# A minibinder against MsrA

The surface this binder covers on bacterial peptide methionine sulfoxide reductase, MsrA, centers on a cluster of aromatic side chains. Acidic residues lie along one side of the cluster, and a hydrophobic helix flanked by arginines lies along another. The binder is a helical miniprotein of 81 residues that meets this surface mainly with its fourth helix, supported by its third.

Target sequence: MTETQDEARDGAGTTETATFGAGCFWKPESAFKQLEGVVETAVGYEGGTVENPSYEQVCSGTTGHAEVCEVSYDPERISYEQLLDRFWRLHDATQVDRQGPDVGTQYRSVIFAHTPQQAELAEAAREREQGRVKAPIATSIEPAQTFWRAEEYHQCYLENRQSPAQMLRELIGR

Starting binder sequence: SLEERAERLLDDPDGMERQLRSMTSSEGLALFFAFLQARRRERGEEGDREAHELASELLAIFRAAIDDGDFDAMRAAYVAA

Modelled complex:
């Protein structure tokens, strides 16, 4: 009975959007894309002041942008809270303006909330996660801003990657 | 400075590789970024959109090489720059 009602749910085109920064955006995209109920992912830049930024510009550490993964999901199949659960497990949220060996504000832990409800849920989840770790959680929760889609070679990087040598040969036409 | 170091490495791939072997991933990417800027200045290409687009792709390739610990690929990206 319950399973049949779930399968009959309305709106295959009904999705919501969540946006997370958790270091280099290649790993978070792969991690979110694996979740049932995630319809689409994209990686990009958000939270800074430079419009239409390039990867090079963001790598400078001066644009104010974070590397982020934008997640389109079906709220009937996966909740925002379940996305938050994955977010906390992806990275060390106690690191300030870095993630592991990656140092810079573009690698900061950040949640860009698309609605007041997302902001409330993110704040509650951060408080619960703080109870699980000793160091202060550094994750900022900010209103969503313009998402600047990153270059196509960044999209689904881990699913599509070739070796660095192969990528370079294709770049220079060999 | 990082910029001065990068300038001294413009024609020294062996020197670049030696420095990268002693660096963290973050330090290596920053050095390669500075190197690309120095190369662009040397060539008078600071306003060249295609040079900046190439730099973005080379940085992504270099990042992939760092993640894999592939120093041959790092050197090849340096030479291609």
């Amino acid at each position: 009975m319950t399973e049949t009602q779930d399968e009959a749910r309305d709106g295959a085109g009904t999705t919501e959007t969540a946006t997370f920064g958790a270091g280099c955006f290649w790993k978070p995209e792969s991690a979110f894309k694996q979740l049932e109920g995630v319809v689409e992912t994209a990686v990009g830049y958000e939270g800074g002041t430079v419009e239409n930024p390039s990867y090079e510009q963001v790598c400078s550490g001066t644009t104010g942008h974070a590397e982020v993964c934008e997640v389109s999901y079906d709220p009937e199949r996966i909740s925002y809270e379940q996305l938050l659960d994955r977010f906390w497990r992806l990275h060390d949220a106690t690191q300030v303006d870095r993630q592991g060996p990656d140092v810079g504000t573009q690698y900061r832990s950040v949640i860009f909330a698309h609605t007041p409800q997302q902001a409330e849920l993110a704040e509650a989840a951060r408080e619960r996660e703080q109870g699980r770790v000793k160091a202060p959680i550094a994750t900022s929760i900010e209103p969503a801003q313009t998402f600047w889609r990153a270059e196509e070679y960044h999209q689904c990087y881990l699913e599509n990657r070739q070796s660095p040598a192969q990528m370079l040969r294709e770049l220079i036409g060999r | 400075s990082l910029e001065e170091r990068a300038e001294r490495l413009l024609d020294d791939p062996d020197g670049m590789e030696r420095q990268l072997r002693s660096m963290t991933s973050s330090e290596g990417l920053a050095l390669f970024f500075a190197f690309l800027q120095a190369r662009r200045r040397e060539r008078g290409e600071e306003g060249d959109r295609e040079a900046h687009e190439l730099a973005s792709e080379l940085l992504a390739i270099f990042r992939a090489a760092i993640d894999d610990g592939d120093f041959d690929a790092m050197r090849a990206a340096y030479v291609a720059a």

All structures and binding outcomes here are computational estimates, and none has been measured. Each round makes one or more substitutions in the incumbent, the best design so far, and compares the variant with it. Substitutions always refer to the binder.

## Helix 4 and the surface beneath it

Round 1 makes E57->Q + L59->M, and the pair is predicted to be tolerated, with no real gain or loss. Like the glutamate, binder Q57 rests against target Y153 and L171 and hydrogen bonds to Y153 through its backbone, a bond that needs no particular side chain. Binder M59 keeps the leucine's contacts with target Y55 and C59 but loses the one with E56. Both substitutions roughly preserve size, which may explain the even result. The starting design remains the incumbent.

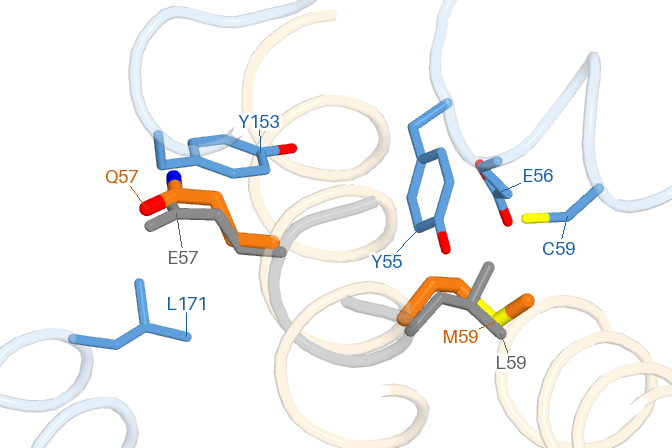
E57->Q + L59->M beside target Y55, E56, C59, Y153 and L171, with old side chains in gray, new ones in orange and target residues in blue. Each close-up shows one of several predicted models, with close polar atoms joined by dashes; the text follows the consensus of the predictions, so the two can differ.

Round 2 tries L59->W, which is predicted to be severely damaging. The binder's leucine fits against target Y55, E56 and C59, whereas the tryptophan variant has no reliable placement on the target. A rigid double ring probably needs more room than this site offers.

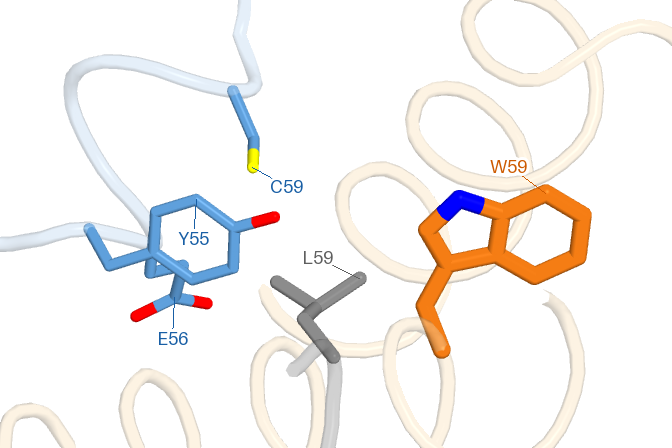
L59->W, overlaid on the earlier pose, with target Y55, E56 and C59.

With H52->R in round 3, the modelled interface deteriorates sharply. Binder H52 hydrogen bonds to target E56, and an arginine might seem a natural partner for that acid, yet no dependable complex emerges. Its greater length may be the difficulty, since opposite charges help only when the geometry suits them.

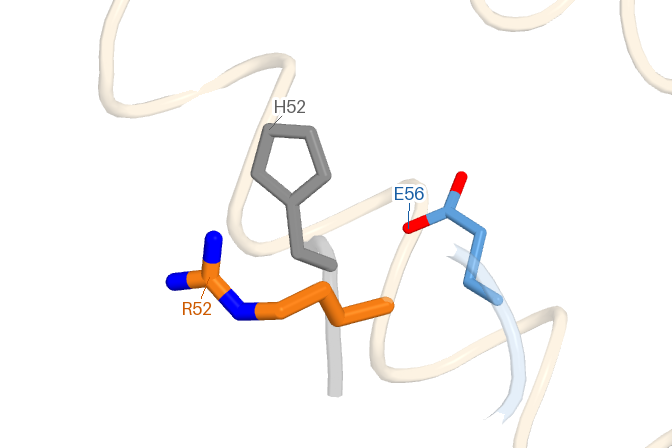
H52->R, laid onto the earlier pose, beside target E56.

Round 4, L58->M, is far inferior by the score. Binder L58 lies against L171 on the target's hydrophobic helix, and with methionine the binding mode becomes uncertain. The compact, branched shape of leucine may matter, but this contact alone does not explain so large a loss.

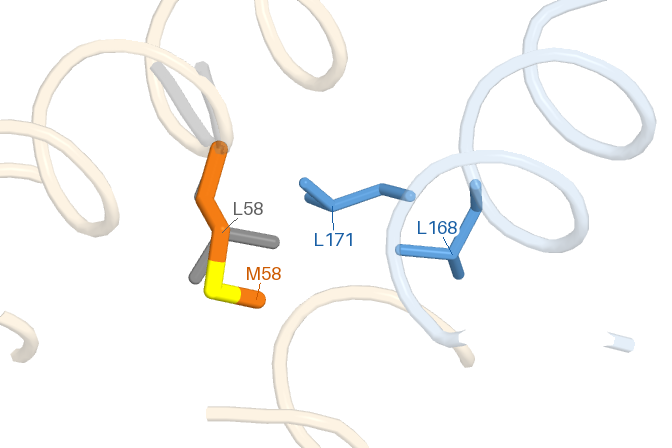
L58->M in the earlier pose, near target L168 and L171.

Round 5 combines A60->L + R63->Y and is computed to be strongly unfavorable. In the incumbent, binder A60 touches target Y55 and Y153, while binder R63 lies along target C24 and W26 and forms a salt bridge with D102. The variant cannot be placed with confidence. Losing the positive charge is a plausible cause, though the effects of the two substitutions cannot be separated.

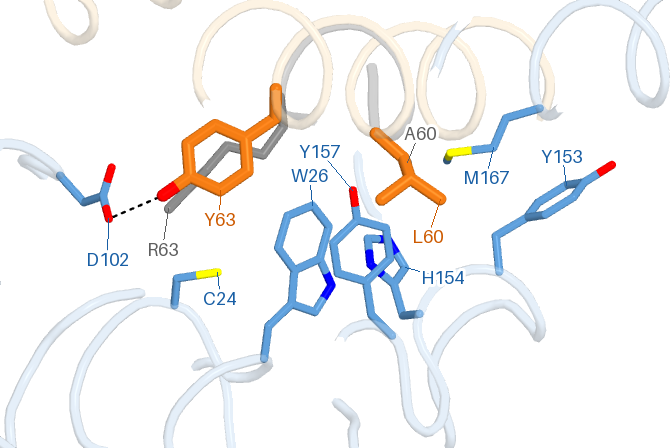
A60->L + R63->Y among target C24, W26, D102, Y153, H154, Y157 and M167.

In round 6, H52->N is predicted to weaken binding. The histidine's hydrogen bond to target E56 gives way to a glancing contact. Asparagine can form hydrogen bonds but has a shorter reach, so together with the arginine result this suggests that histidine's size and shape suit the position in this design.

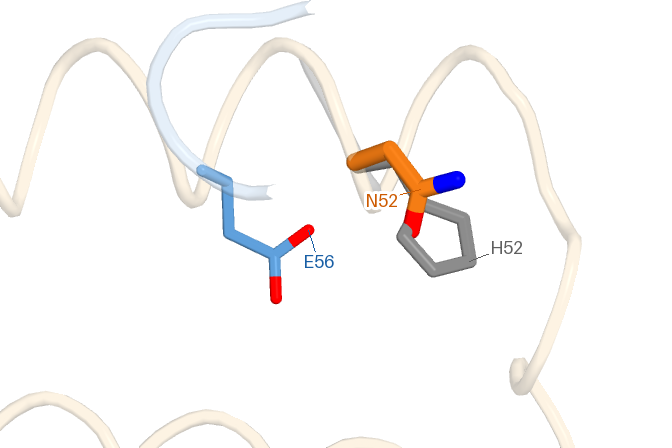
H52->N next to target E56.

## Helix 3 and the flanks of the site

Round 7 introduces F33->L + R40->E, a pair predicted to weaken binding greatly. Binder F33 ordinarily leans on target E56 and S60, and binder R40 forms a salt bridge with that same E56. The variant yields no trustworthy pose. Putting an acid opposite an acid is a likely liability, but the leucine's share is unknown.

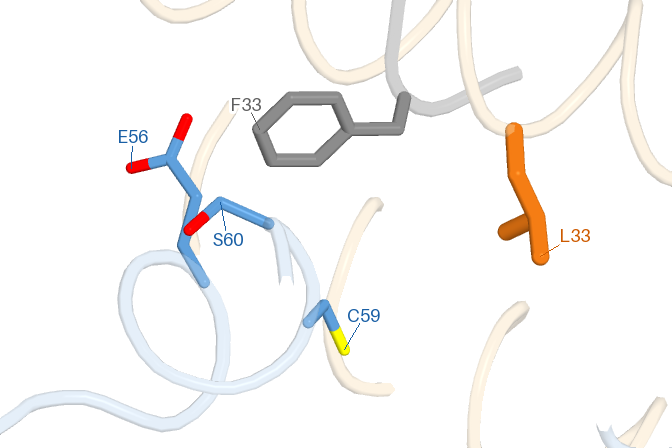
F33->L, superimposed on the earlier pose, with target E56, C59 and S60.

For S25->Y + D68->N, in round 8, the computed result is highly unfavorable. Binder S25 sits against target P101, while binder D68 pairs with target R161 and touches P164. No convincing complex is found after the change. Tyrosine may crowd the target loop, the neutral amide gives up a charge pair, and either could be responsible.

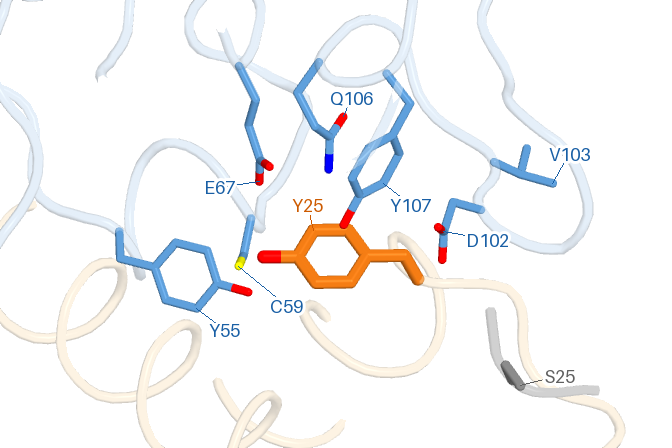
S25->Y on the earlier pose, with target Y55, C59, E67, D102, V103, Q106 and Y107.

Round 9 tests I61->L + R63->L, and the modelled interface deteriorates badly. Binder I61 nestles among target P164, M167, L168 and L171, and binder R63 supplies the salt bridge to target D102. With leucine at both positions, the binder has no well-defined placement. This round shares the loss of R63 with round 5, although moving the side-chain branch at position 61 could also disturb a close fit.

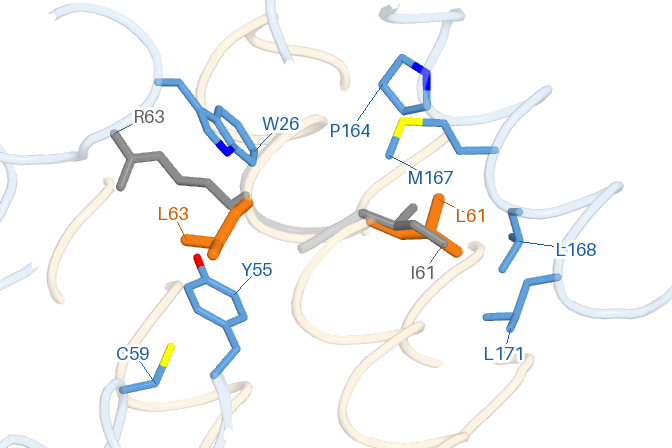
I61->L + R63->L, overlaid on the earlier pose, with target W26, Y55, C59, P164, M167, L168 and L171.

L58->W, the substitution in round 10, is predicted to be very damaging. Where leucine meets target L171, the larger ring leaves the complex unresolved. Since methionine also fares poorly, hydrophobicity alone seems insufficient at binder position 58. The starting design is still the incumbent.

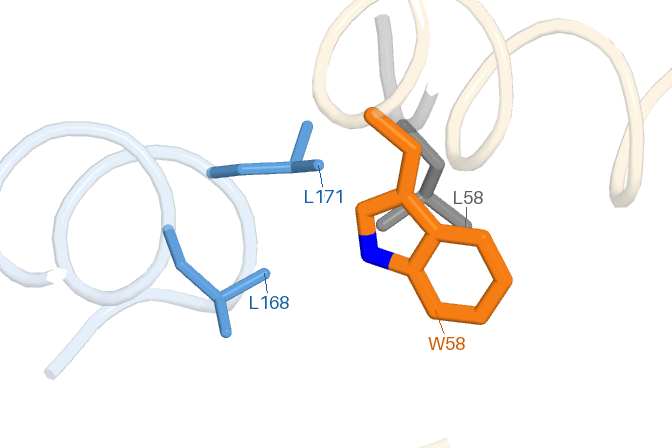
L58->W, laid onto the earlier pose, beside target L168 and L171.

Round 11 makes F33->V, and the variant is far superior by the score. The binder's phenylalanine presses on target E56 and S60, whereas valine only grazes E56 and C59. The hydrogen bond from binder H52 to target E56 also disappears, so that bond is evidently dispensable in this setting.

A loss of contacts does not by itself explain a gain. One reasonable inference is that the ring crowds this edge of the site, and that a smaller side chain lets the helices settle more comfortably. The V33 design becomes the incumbent.

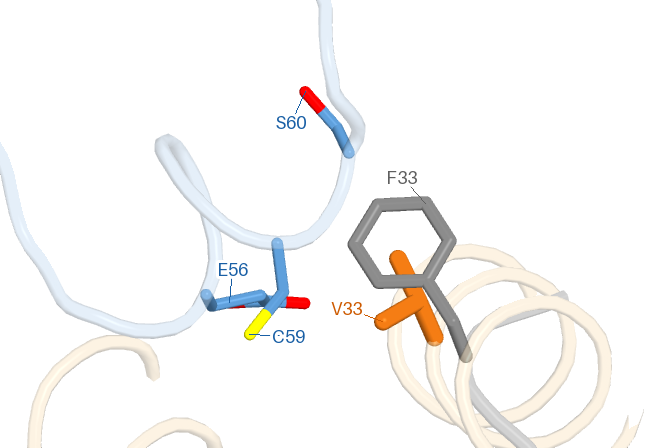
F33->V with target E56, C59 and S60.

## The loop around target D102 and its neighbors

In round 12, S25->P + R63->K is predicted to strengthen binding. Binder P25 keeps the serine's contact with target P101. Binder K63 retains the packing against target W26 and the salt bridge to D102, but gives up the arginine's contact with C24. Elsewhere, binder D68 loses touch with target P164, and binder D67 comes close to the like-charged target D102.

The pair gains despite these apparent costs. Proline may steady the start of helix 3, and lysine preserves the positive charge in a slimmer side chain, but neither can be credited alone. Both join V33 in the new incumbent.

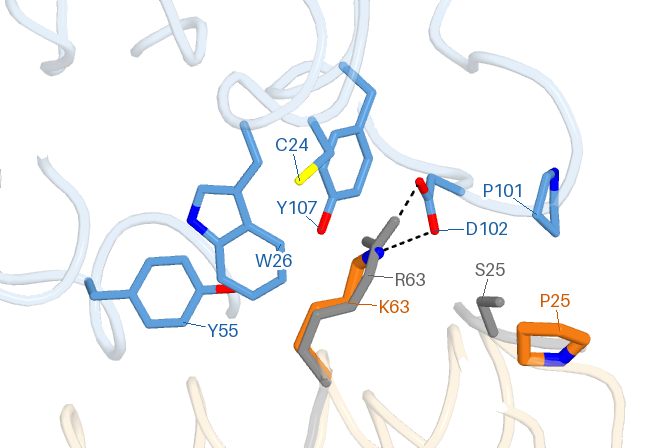
S25->P + R63->K with target C24, W26, Y55, P101, D102 and Y107.

Round 13 changes the next residue, S26->F, and is computed to be strongly unfavorable. The binder's small serine lies against target V103, and the phenylalanine variant finds no credible pose. The binder probably approaches the loop too closely here to admit a ring.

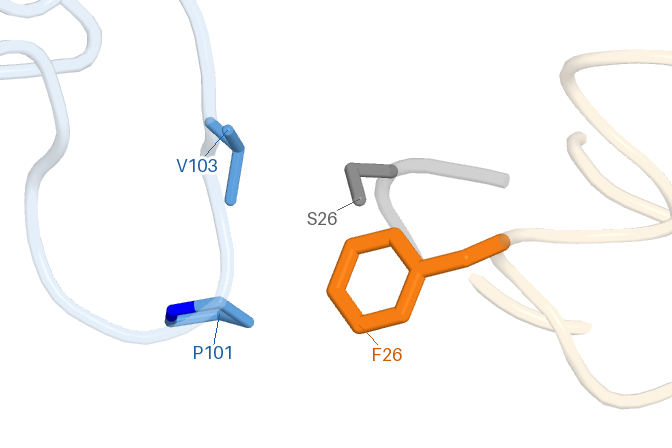
S26->F in the earlier pose, beside target P101 and V103.

Round 14 brings L59->Y, which is far inferior by the score. The leucine still contacts target Y55, E56 and C59 in this incumbent, but with tyrosine the binder's position is uncertain. Tryptophan behaves likewise, while methionine is tolerated in its pair, so binder position 59 appears to need a medium-sized, nonaromatic side chain.

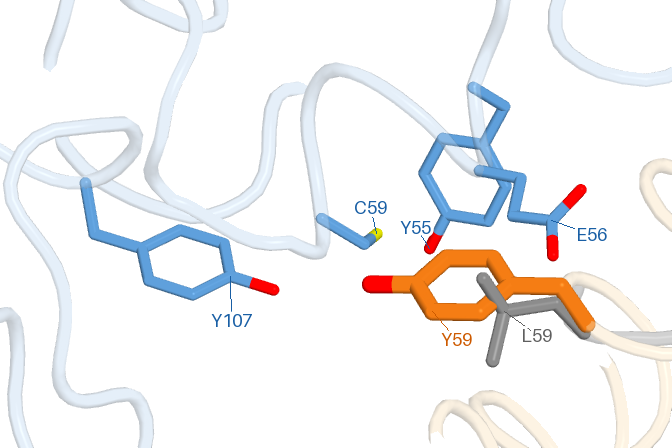
L59->Y, superimposed on the earlier pose, with target Y55, E56, C59 and Y107.

## The target's hydrophobic helix and aromatic cluster

A73->L, in round 15, leaves the design about level by the score. On binder helix 5, alanine only brushes target P164 and A165, whereas leucine packs against both and reaches L168. Binder A64 gains a contact with target P164, but binder A65 loses its own, and binder I61 parts from target L171. Packing seems to be redistributed without net benefit, and the substitution is not carried forward.

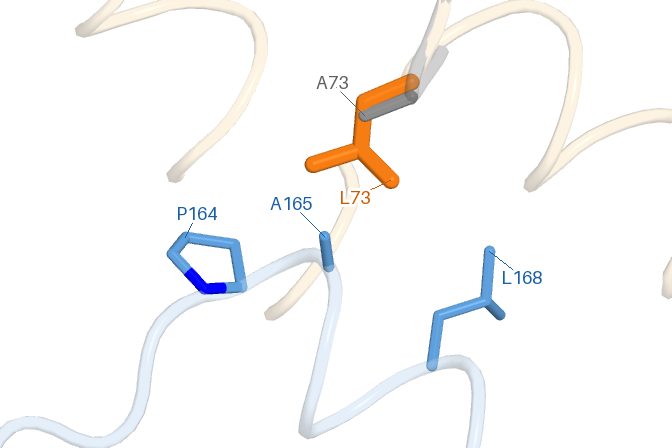
A73->L against target P164, A165 and L168.

Round 16 pairs K63->F + A77->F and is predicted to weaken binding severely. In the incumbent, binder K63 engages target W26 and D102, while binder A77 scarcely reaches target L168. The variant has no reliable bound arrangement. Bulk at position 77 may contribute, but every variant that removes the positive charge at binder position 63 fares badly, although always alongside another substitution.

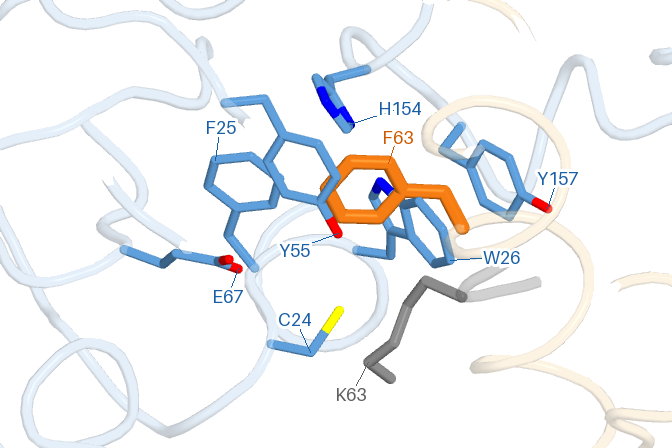
K63->F on the earlier pose, with target C24, F25, W26, Y55, E67, H154 and Y157.

With R5->L + A60->F in round 17, the modelled interface improves. Binder A60 reaches only target Y55 and Y153, while F60 keeps both and extends to W26, H154, Y157 and M167. Binder V33 now also rests against target C59 and S60. Binder position 5, on helix 1, makes no lasting contact with the target as either arginine or leucine.

A phenyl ring is well suited to a hollow lined with aromatic residues and methionine, so filling that space is the likelier explanation, though no variant isolates it. Leucine at position 60 appears only together with the loss of R63 and cannot settle the matter. Both substitutions are kept.

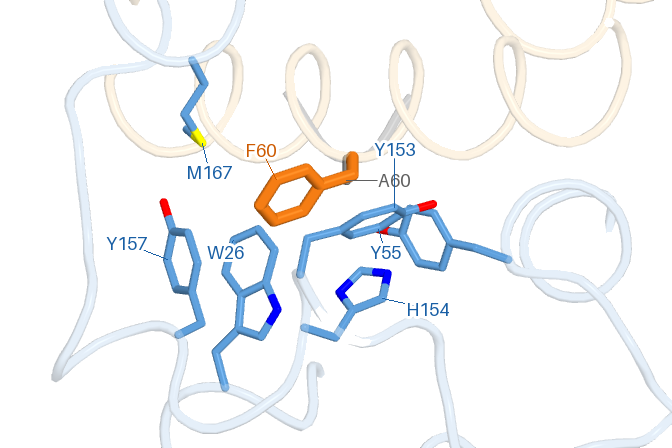
A60->F among target W26, Y55, Y153, H154, Y157 and M167.

## The interface as a whole

The best design overall carries R5->L + S25->P + F33->V + A60->F + R63->K. It is far superior to the start by the score, and its interface is predicted with confidence.

Final binder sequence: SLEELAERLLDDPDGMERQLRSMTPSEGLALFVAFLQARRRERGEEGDREAHELASELLFIFKAAIDDGDFDAMRAAYVAA

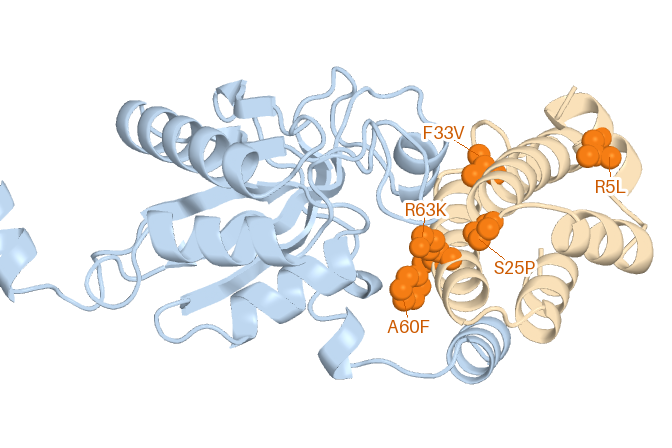
The whole final complex, with the target in pale blue, the binder in pale orange and side chains that differ from the start as orange spheres.

The predictions favor a binder whose fourth helix carries a closely fitted hydrophobic center. Binder F60 occupies the target's aromatic cluster, binder L54, L58 and I61 cover the target's hydrophobic helix, and a medium-sized side chain such as leucine at binder position 59 meets target Y55 and C59. Around this center, binder S56 and E57 provide hydrogen bonds, and binder R40, E57, K63 and D68 pair with target E56, R174, D102 and R161, respectively. Among these charges, the positive one at position 63 has the most consistent support, while the acid at 57 appears replaceable in the starting design.

On helix 3, the predictions favor compact residues: proline at binder position 25, serine at 26 and valine at 33. They argue against aromatic bulk at binder positions 26, 33, 58 and 59, against methionine at 58, and against exchanging H52 for arginine or asparagine. Paired substitutions also caution against removing or reversing the charges at binder positions 40, 63 and 68. In these models, the target accepts a large ring where its aromatic hollow has room for one, and prefers modest side chains and complementary charges around the rim.